User: The target is an iron-sulfur cluster biosynthesis protein.

Target sequence: MLTLTDNATAIVSTLVSRQTEAPDAGLRIHSTATPDADGGARLAVLVTADPEPQDQVVEVSGTRLFLDEEAATALDDKVLDAGVDEEGAVSFAVMPQAQVA

Starting minibinder: SPYYDMKTLPVKAGMSEKDIEKLRKKAKKELKEYAKEKGLEKDYDREVKAMNANFDKAIKWAKENKDNPKADYLQVGVYGFPLN

Computed backbone of the complex, before any changes:
Amino acid sequence: MLTLTDNATAIVSTLVSRQTEAPDAGLRIHSTATPDADGGARLAVLVTADPEPQDQVVEVSGTRLFLDEEAATALDDKVLDAGVDEEGAVSFAVMPQAQVA
Amino acid sequence: SPYYDMKTLPVKAGMSEKDIEKLRKKAKKELKEYAKEKGLEKDYDREVKAMNANFDKAIKWAKENKDNPKADYLQVGVYGFPLN
């Protein structure tokens, strides 16, 4: 199961609320797969209130993530961290669980 | 070290196409420098193509939402690299 740092939880909550007021919205992480050039899925994020029926739902403190099948596999037993800079640029990093600060 | 690294930039609803193009130019420069520093030059063209598509959608989104009180900004994907 994917876990989030406290920073990631706060940042995802902020991203969702700033883009939509839909009460069931969350951040969807999904594969935009190119062919397996090096065996990894290419991931992208978007805010939505309409996840696919088969998406895995991760909920932390009222913050929702939706993972498509490939993202759920790639992110299983990982930690999502995030940061935001002064200009509002958001970075996401996926780490092993032993890397949690 | 991270297994995957992603970066996004905010585009505000109603932001002009001119200002969005300034962000695209800055984002492309940052992507090029990141790919060079991380030894990911073979993936650069793929990432630029994806980033350009995202900025094209952001231009449409910003125009369509300039008068939408329920929209504030869209996070535009600049790059996403698997690191392992």

None of these binders has been made or assayed, so every structure and outcome is a prediction. How does the binder mutant Q75F+Y79L fare?

Model: It ranks lower than the start. The binder's Q75, on its second strand, rests against target L15, while Y79 on that strand has no steady partner. With both swaps the model cannot place the binder reliably, and neither can be blamed alone.

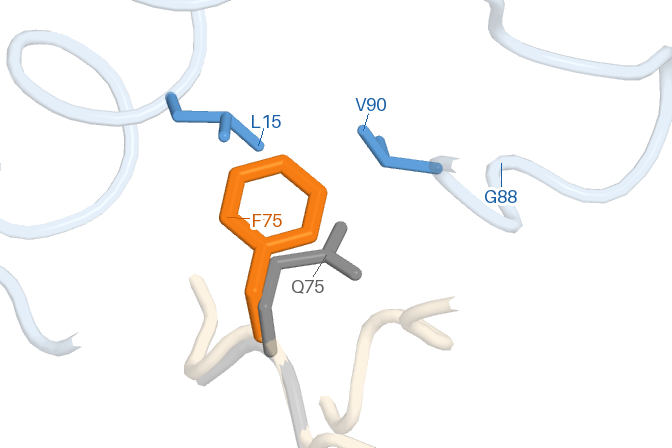
Q75F overlaid on the earlier pose, with the old side chain gray, the new one orange and target L15, G88 and V90 blue. Here and below, any dashes link polar atoms that lie close in one sampled model; a bond that most other predictions lack is treated as absent in the text.

User: What about M6Y+Q75Y?

Model: The pair is predicted to be deleterious. M6, on the binder's first strand, lies against target L43 and F92 and shares a backbone hydrogen bond with F92. Tyrosines here and at 75 bring rigid, polar-tipped rings to hydrophobic surfaces, and no dependable binding mode emerges.

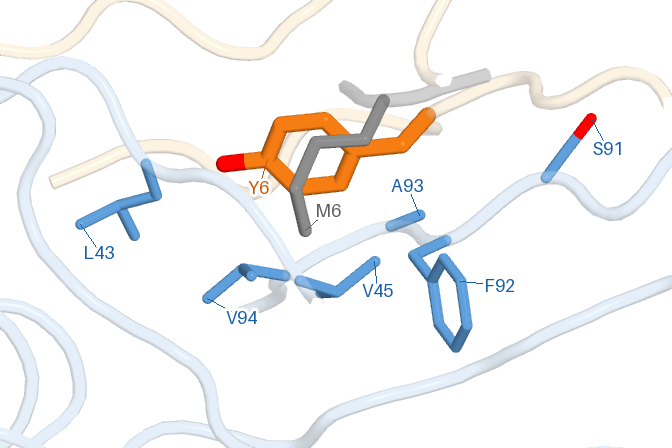
M6Y overlaid on the earlier pose, near target L43, V45, F92 and V94.

User: And E47W?

Model: This mutant scores below the start. E47, on the binder's second helix, forms a salt bridge with target R42. Tryptophan cannot pair with that charge, which may be why the placement becomes uncertain.

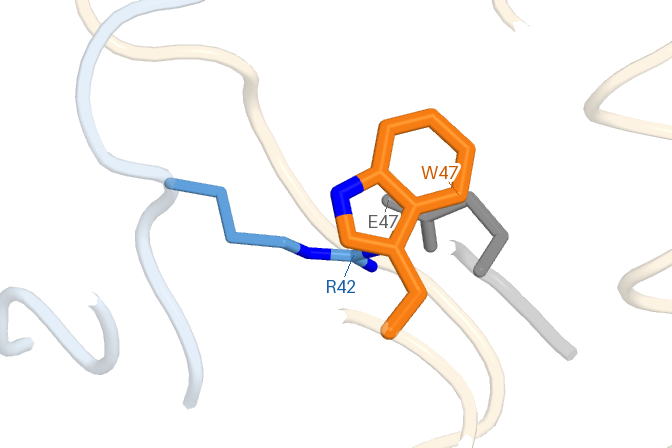
E47W beside target R42.

User: What does L9Y+Q75I do?

Model: It makes binding less likely, by the model. The binder's first-strand L9 touches target A89, and its Q75 touches target L15. A larger ring or a branched side chain could fit poorly, but there is no reliable complex to show which.

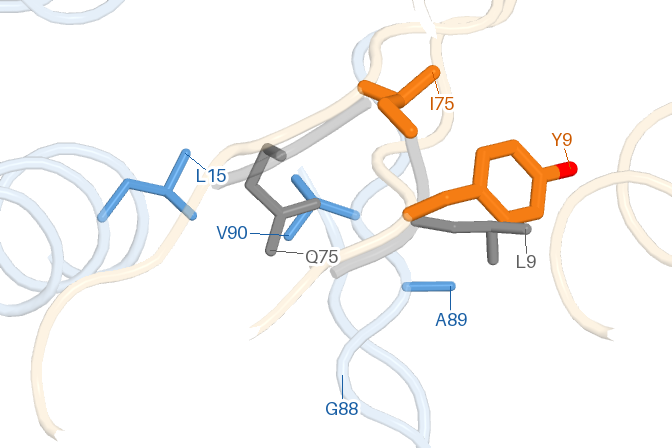
L9Y+Q75I overlaid on the earlier pose, with target L15, G88, A89 and V90.

User: How about Y4R+R46H?

Model: It ranks lower. The binder's Y4 covers target L43 and V94 and pairs with the V94 backbone, while its second-helix R46 sits near the like-charged target R42. The mutant has no settled position. Putting a charge on the hydrophobic patch may outweigh any relief from repulsion, though the swaps are not separated.

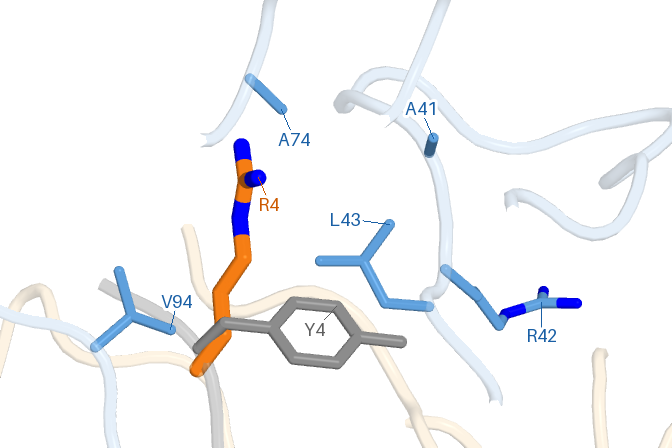
Y4R near target R42, L43 and V94.

User: And K70R+Q75I?

Model: A weaker binder is expected. K70, in a binder loop, only grazes target Q19 and T20, and arginine keeps its charge. Isoleucine removes the binder's amide beside target L15. The docking is again uncertain, as with every mutant that replaces Q75, but each of those carries another swap.

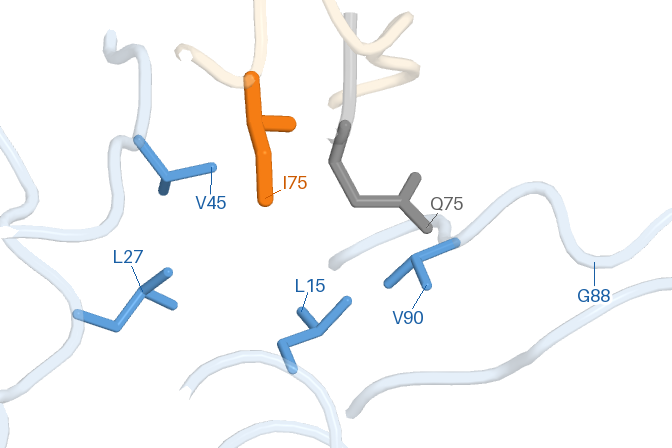
Q75I with target L15, G88 and V90.

User: What happens with M6F+K70N?

Model: It scores below the start. Phenylalanine keeps binder position 6 hydrophobic for target L43 and F92, and asparagine removes a loop charge near target Q19 and T20. No trustworthy arrangement results, so the contacts do not reveal the cause.

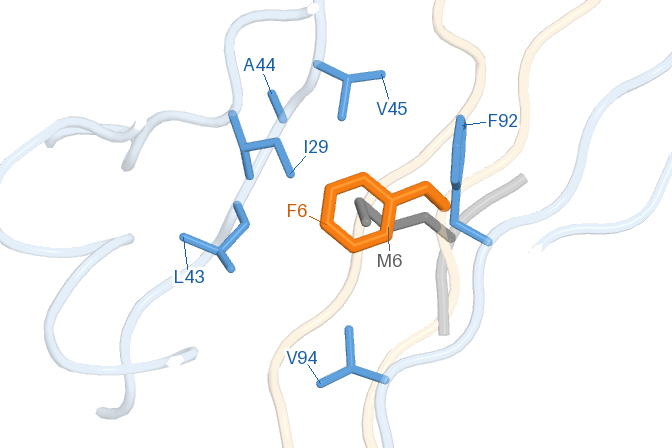
M6F among target I29, L43, V45, F92 and V94.

User: What about Y3A?

Model: It is predicted to be neutral and is not carried forward. The binder's first-strand Y3 leans on target K78 and P96. Alanine gives up those contacts but keeps the backbone hydrogen bond to target V94, suggesting that the ring is dispensable.

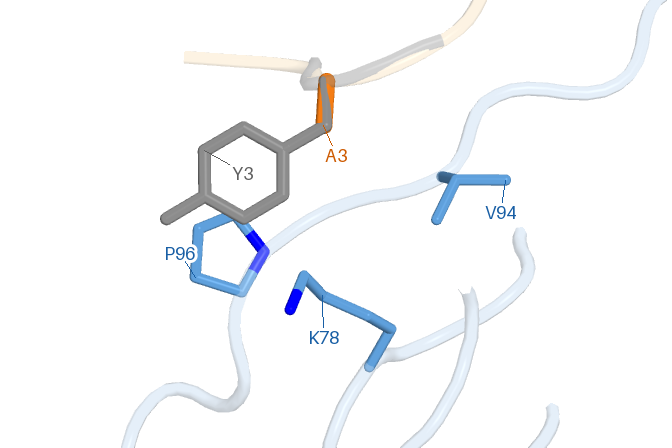
Y3A beside target K78, V94 and P96.

User: And K26R+E47I?

Model: The model finds it less likely to bind. The binder's K26, on its first helix, forms a salt bridge with target E87, as its E47 does with target R42. The complex becomes uncertain. Arginine keeps its site's charge and isoleucine does not, making E47I the likelier cause.

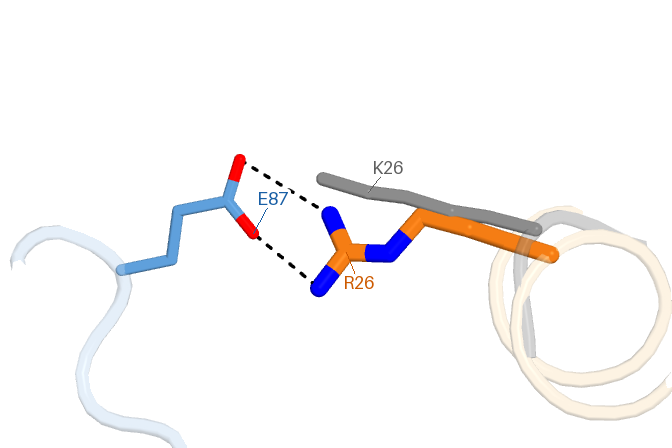
K26R beside target E87.

User: How does V48A do?

Model: It ranks level with the start. This position on the binder's second helix has no steady target contact as either valine or alanine.

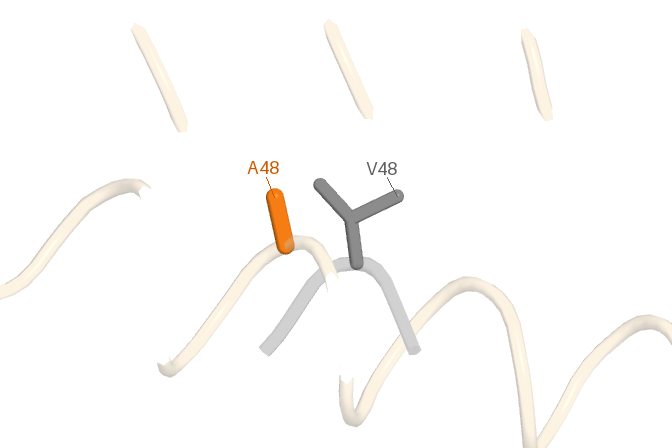
V48A, with no target residue close enough to draw.

User: And A50Q?

Model: The swap scores about the same. The binder's A50, also on the second helix, just brushes target R42, and the longer glutamine finds no lasting partner.

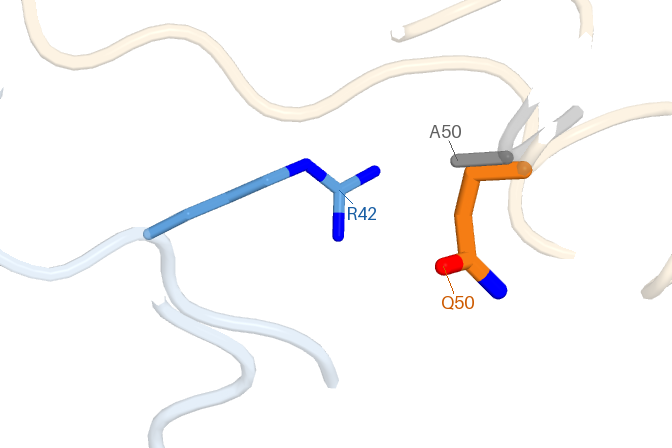
A50Q near target R42.

User: What about M6Y alone?

Model: It is predicted to be deleterious by itself. The binder's methionine fits against target L43 and F92, whereas tyrosine leaves the binder without a reliable placement. Its shape or its hydroxyl may suit this nonpolar site poorly.

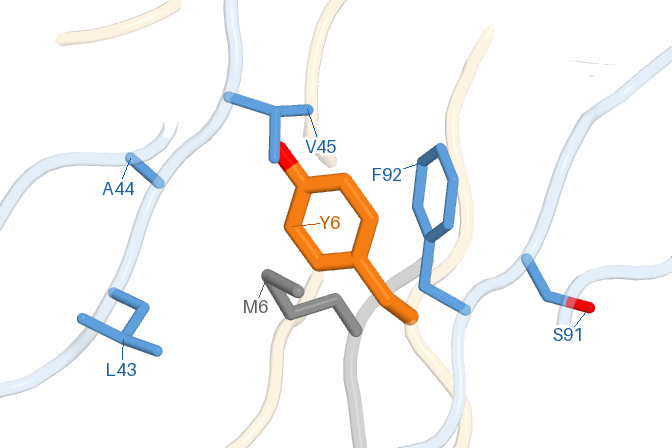
M6Y near target L43, V45 and F92.

User: What does Y3E+R46I give?

Model: It ranks about even, so the start remains the best design so far. The binder's E3 keeps the contacts with target K78, P96 and the V94 backbone, and adds a salt bridge to K78. Its I46 removes a like charge near target R42 and touches target P35. Elsewhere, binder E47, K70 and Y73 gain contacts with target R42, E21 and R18, respectively. The contacts do not explain why this brings no gain.

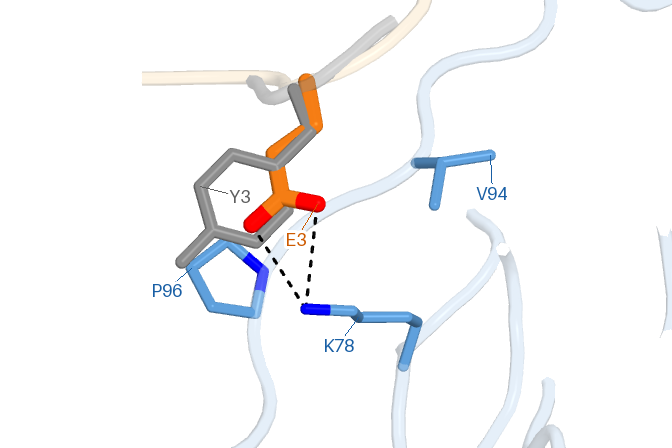
Y3E with target K78, V94 and P96.

User: And M6W+A71V?

Model: This mutant ranks far higher and becomes the best design so far. The binder's W6 keeps methionine's contacts with target L43 and F92, also reaches I29, V45 and V94, and hydrogen-bonds to the L43 backbone. A broad indole with an NH donor may fit this hydrophobic site in a way that phenylalanine and tyrosine cannot.

In the binder's loop, A71 only grazes target Q19, whereas V71 rests against both Q19 and T20. Binder R46, W61 and K70 also gain contacts with target R42, Q19 and E21, respectively. This mutant alone cannot divide the credit between the swaps.

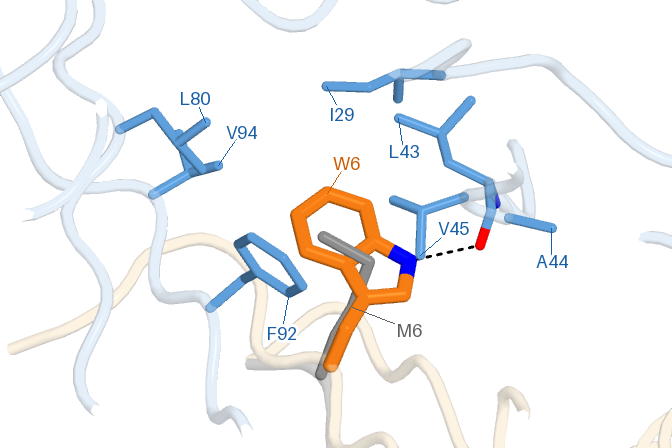
M6W among target I29, L43, V45, F92 and V94.

User: From that design, what does W6M do?

Model: It scores below the best design so far, so W6 stays. The binder's methionine holds on to target L43 and F92 but loses I29, V45, V94 and the hydrogen bond to L43. Binder R46 and Y73 also lose contacts, while its P82 gains one with target G40. Since V71 is unchanged, tryptophan itself contributes to the predicted gain.

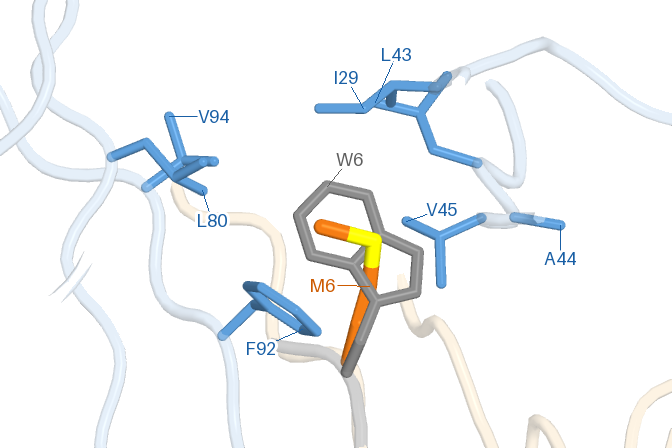
W6M among target I29, L43, V45, F92 and V94.

User: How about E47S?

Model: A much weaker binder is expected. The short, neutral serine loses the salt bridge to target R42, and the binder shifts. Its R46 comes away from target D36 and R42, and its K70 loses a salt bridge with target E21. Together with E47W, this suggests that the acid helps hold the binder in position.

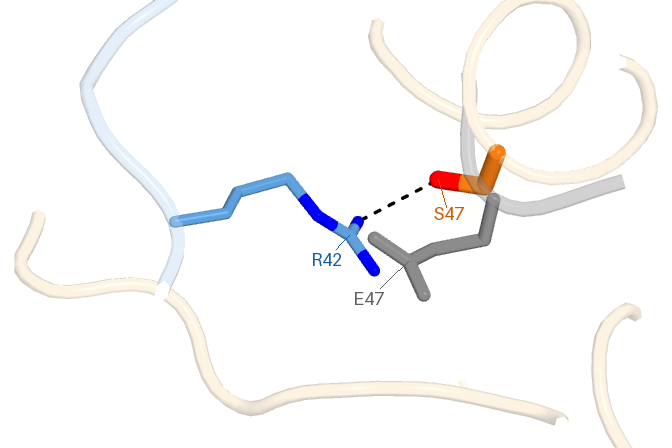
E47S beside target R42.

User: And Y4L+D72A?

Model: It ranks far lower, with no dependable complex. Leucine replaces the binder's ring over target L43 and V94. The binder's loop residue D72 lies against target R18, making a salt bridge and a backbone hydrogen bond, and alanine removes its charge. Either loss could be responsible.

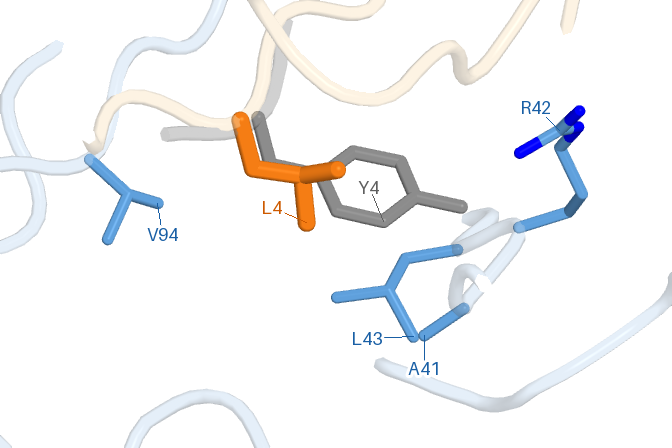
Y4L near target A41, R42, L43 and V94.

User: What about V71D?

Model: The swap is predicted to be strongly deleterious. The binder's valine sits against target Q19 and T20, and with aspartate the model finds no convincing fit. Partly burying a charge there, near target E21, may be costly.

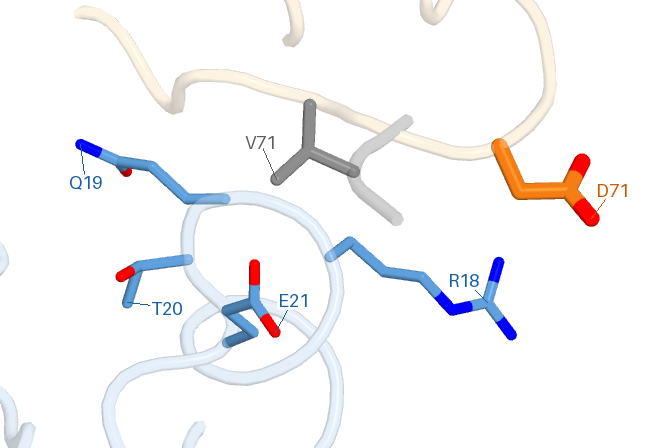
V71D overlaid on the earlier pose, with target R18, Q19, T20 and E21.

User: And D5V?

Model: It scores far above the best design so far and is kept. D5, on the binder's first strand, hardly reaches target F92 and A93, while valine settles against A93. Valine favors strands and suits a small nonpolar neighbor, which may explain the gain, even though binder T8 loses a hydrogen bond to the target's V90 backbone.

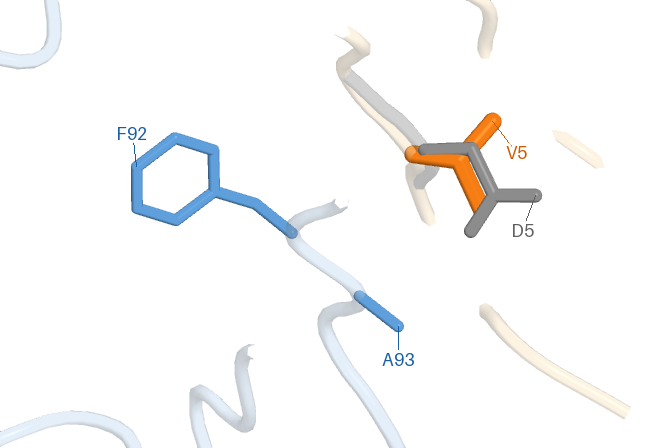
D5V beside target F92 and A93.

User: Which design is best overall?

Model: The start with D5V+M6W+A71V, which ranks far higher than the original and has a confidently predicted interface.

Final sequence: SPYYVWKTLPVKAGMSEKDIEKLRKKAKKELKEYAKEKGLEKDYDREVKAMNANFDKAIKWAKENKDNPKVDYLQVGVYGFPLN

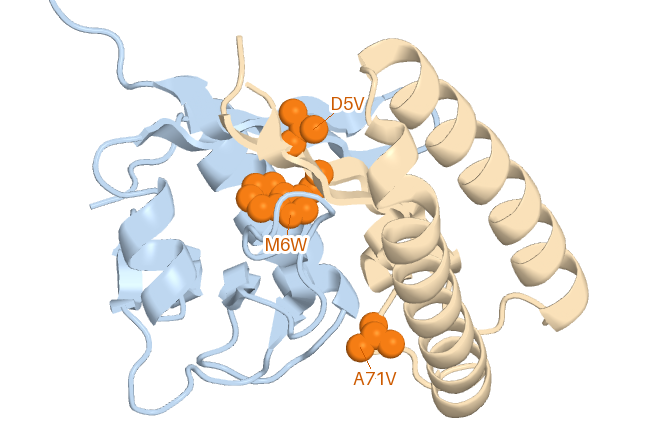
The final complex, with the target pale blue, the binder pale orange and the D5V, M6W and A71V side chains as orange spheres.

User: What does this target want from a binder?

Model: The predictions favor a binder strand paired with the target's backbone at V90, F92 and V94. On it they favor tryptophan at 6, filling the hydrophobic site around target L43 and F92, and valine at 5 against target A93. Binder Y4 covers target L43 and V94 and seems worth keeping, though it is never changed alone.

Beyond that strand, they favor glutamate at binder position 47 for target R42, and a compact nonpolar residue such as valine at 71 against target Q19 and T20. Binder K26, D72 and Q75 meet target E87, R18 and L15, respectively, but the case for keeping them rests on paired swaps. Binder positions 3, 48 and 50 tolerate the swaps tried.

The predictions disfavor tyrosine at binder position 6, aspartate at 71 and losing the negative charge at 47.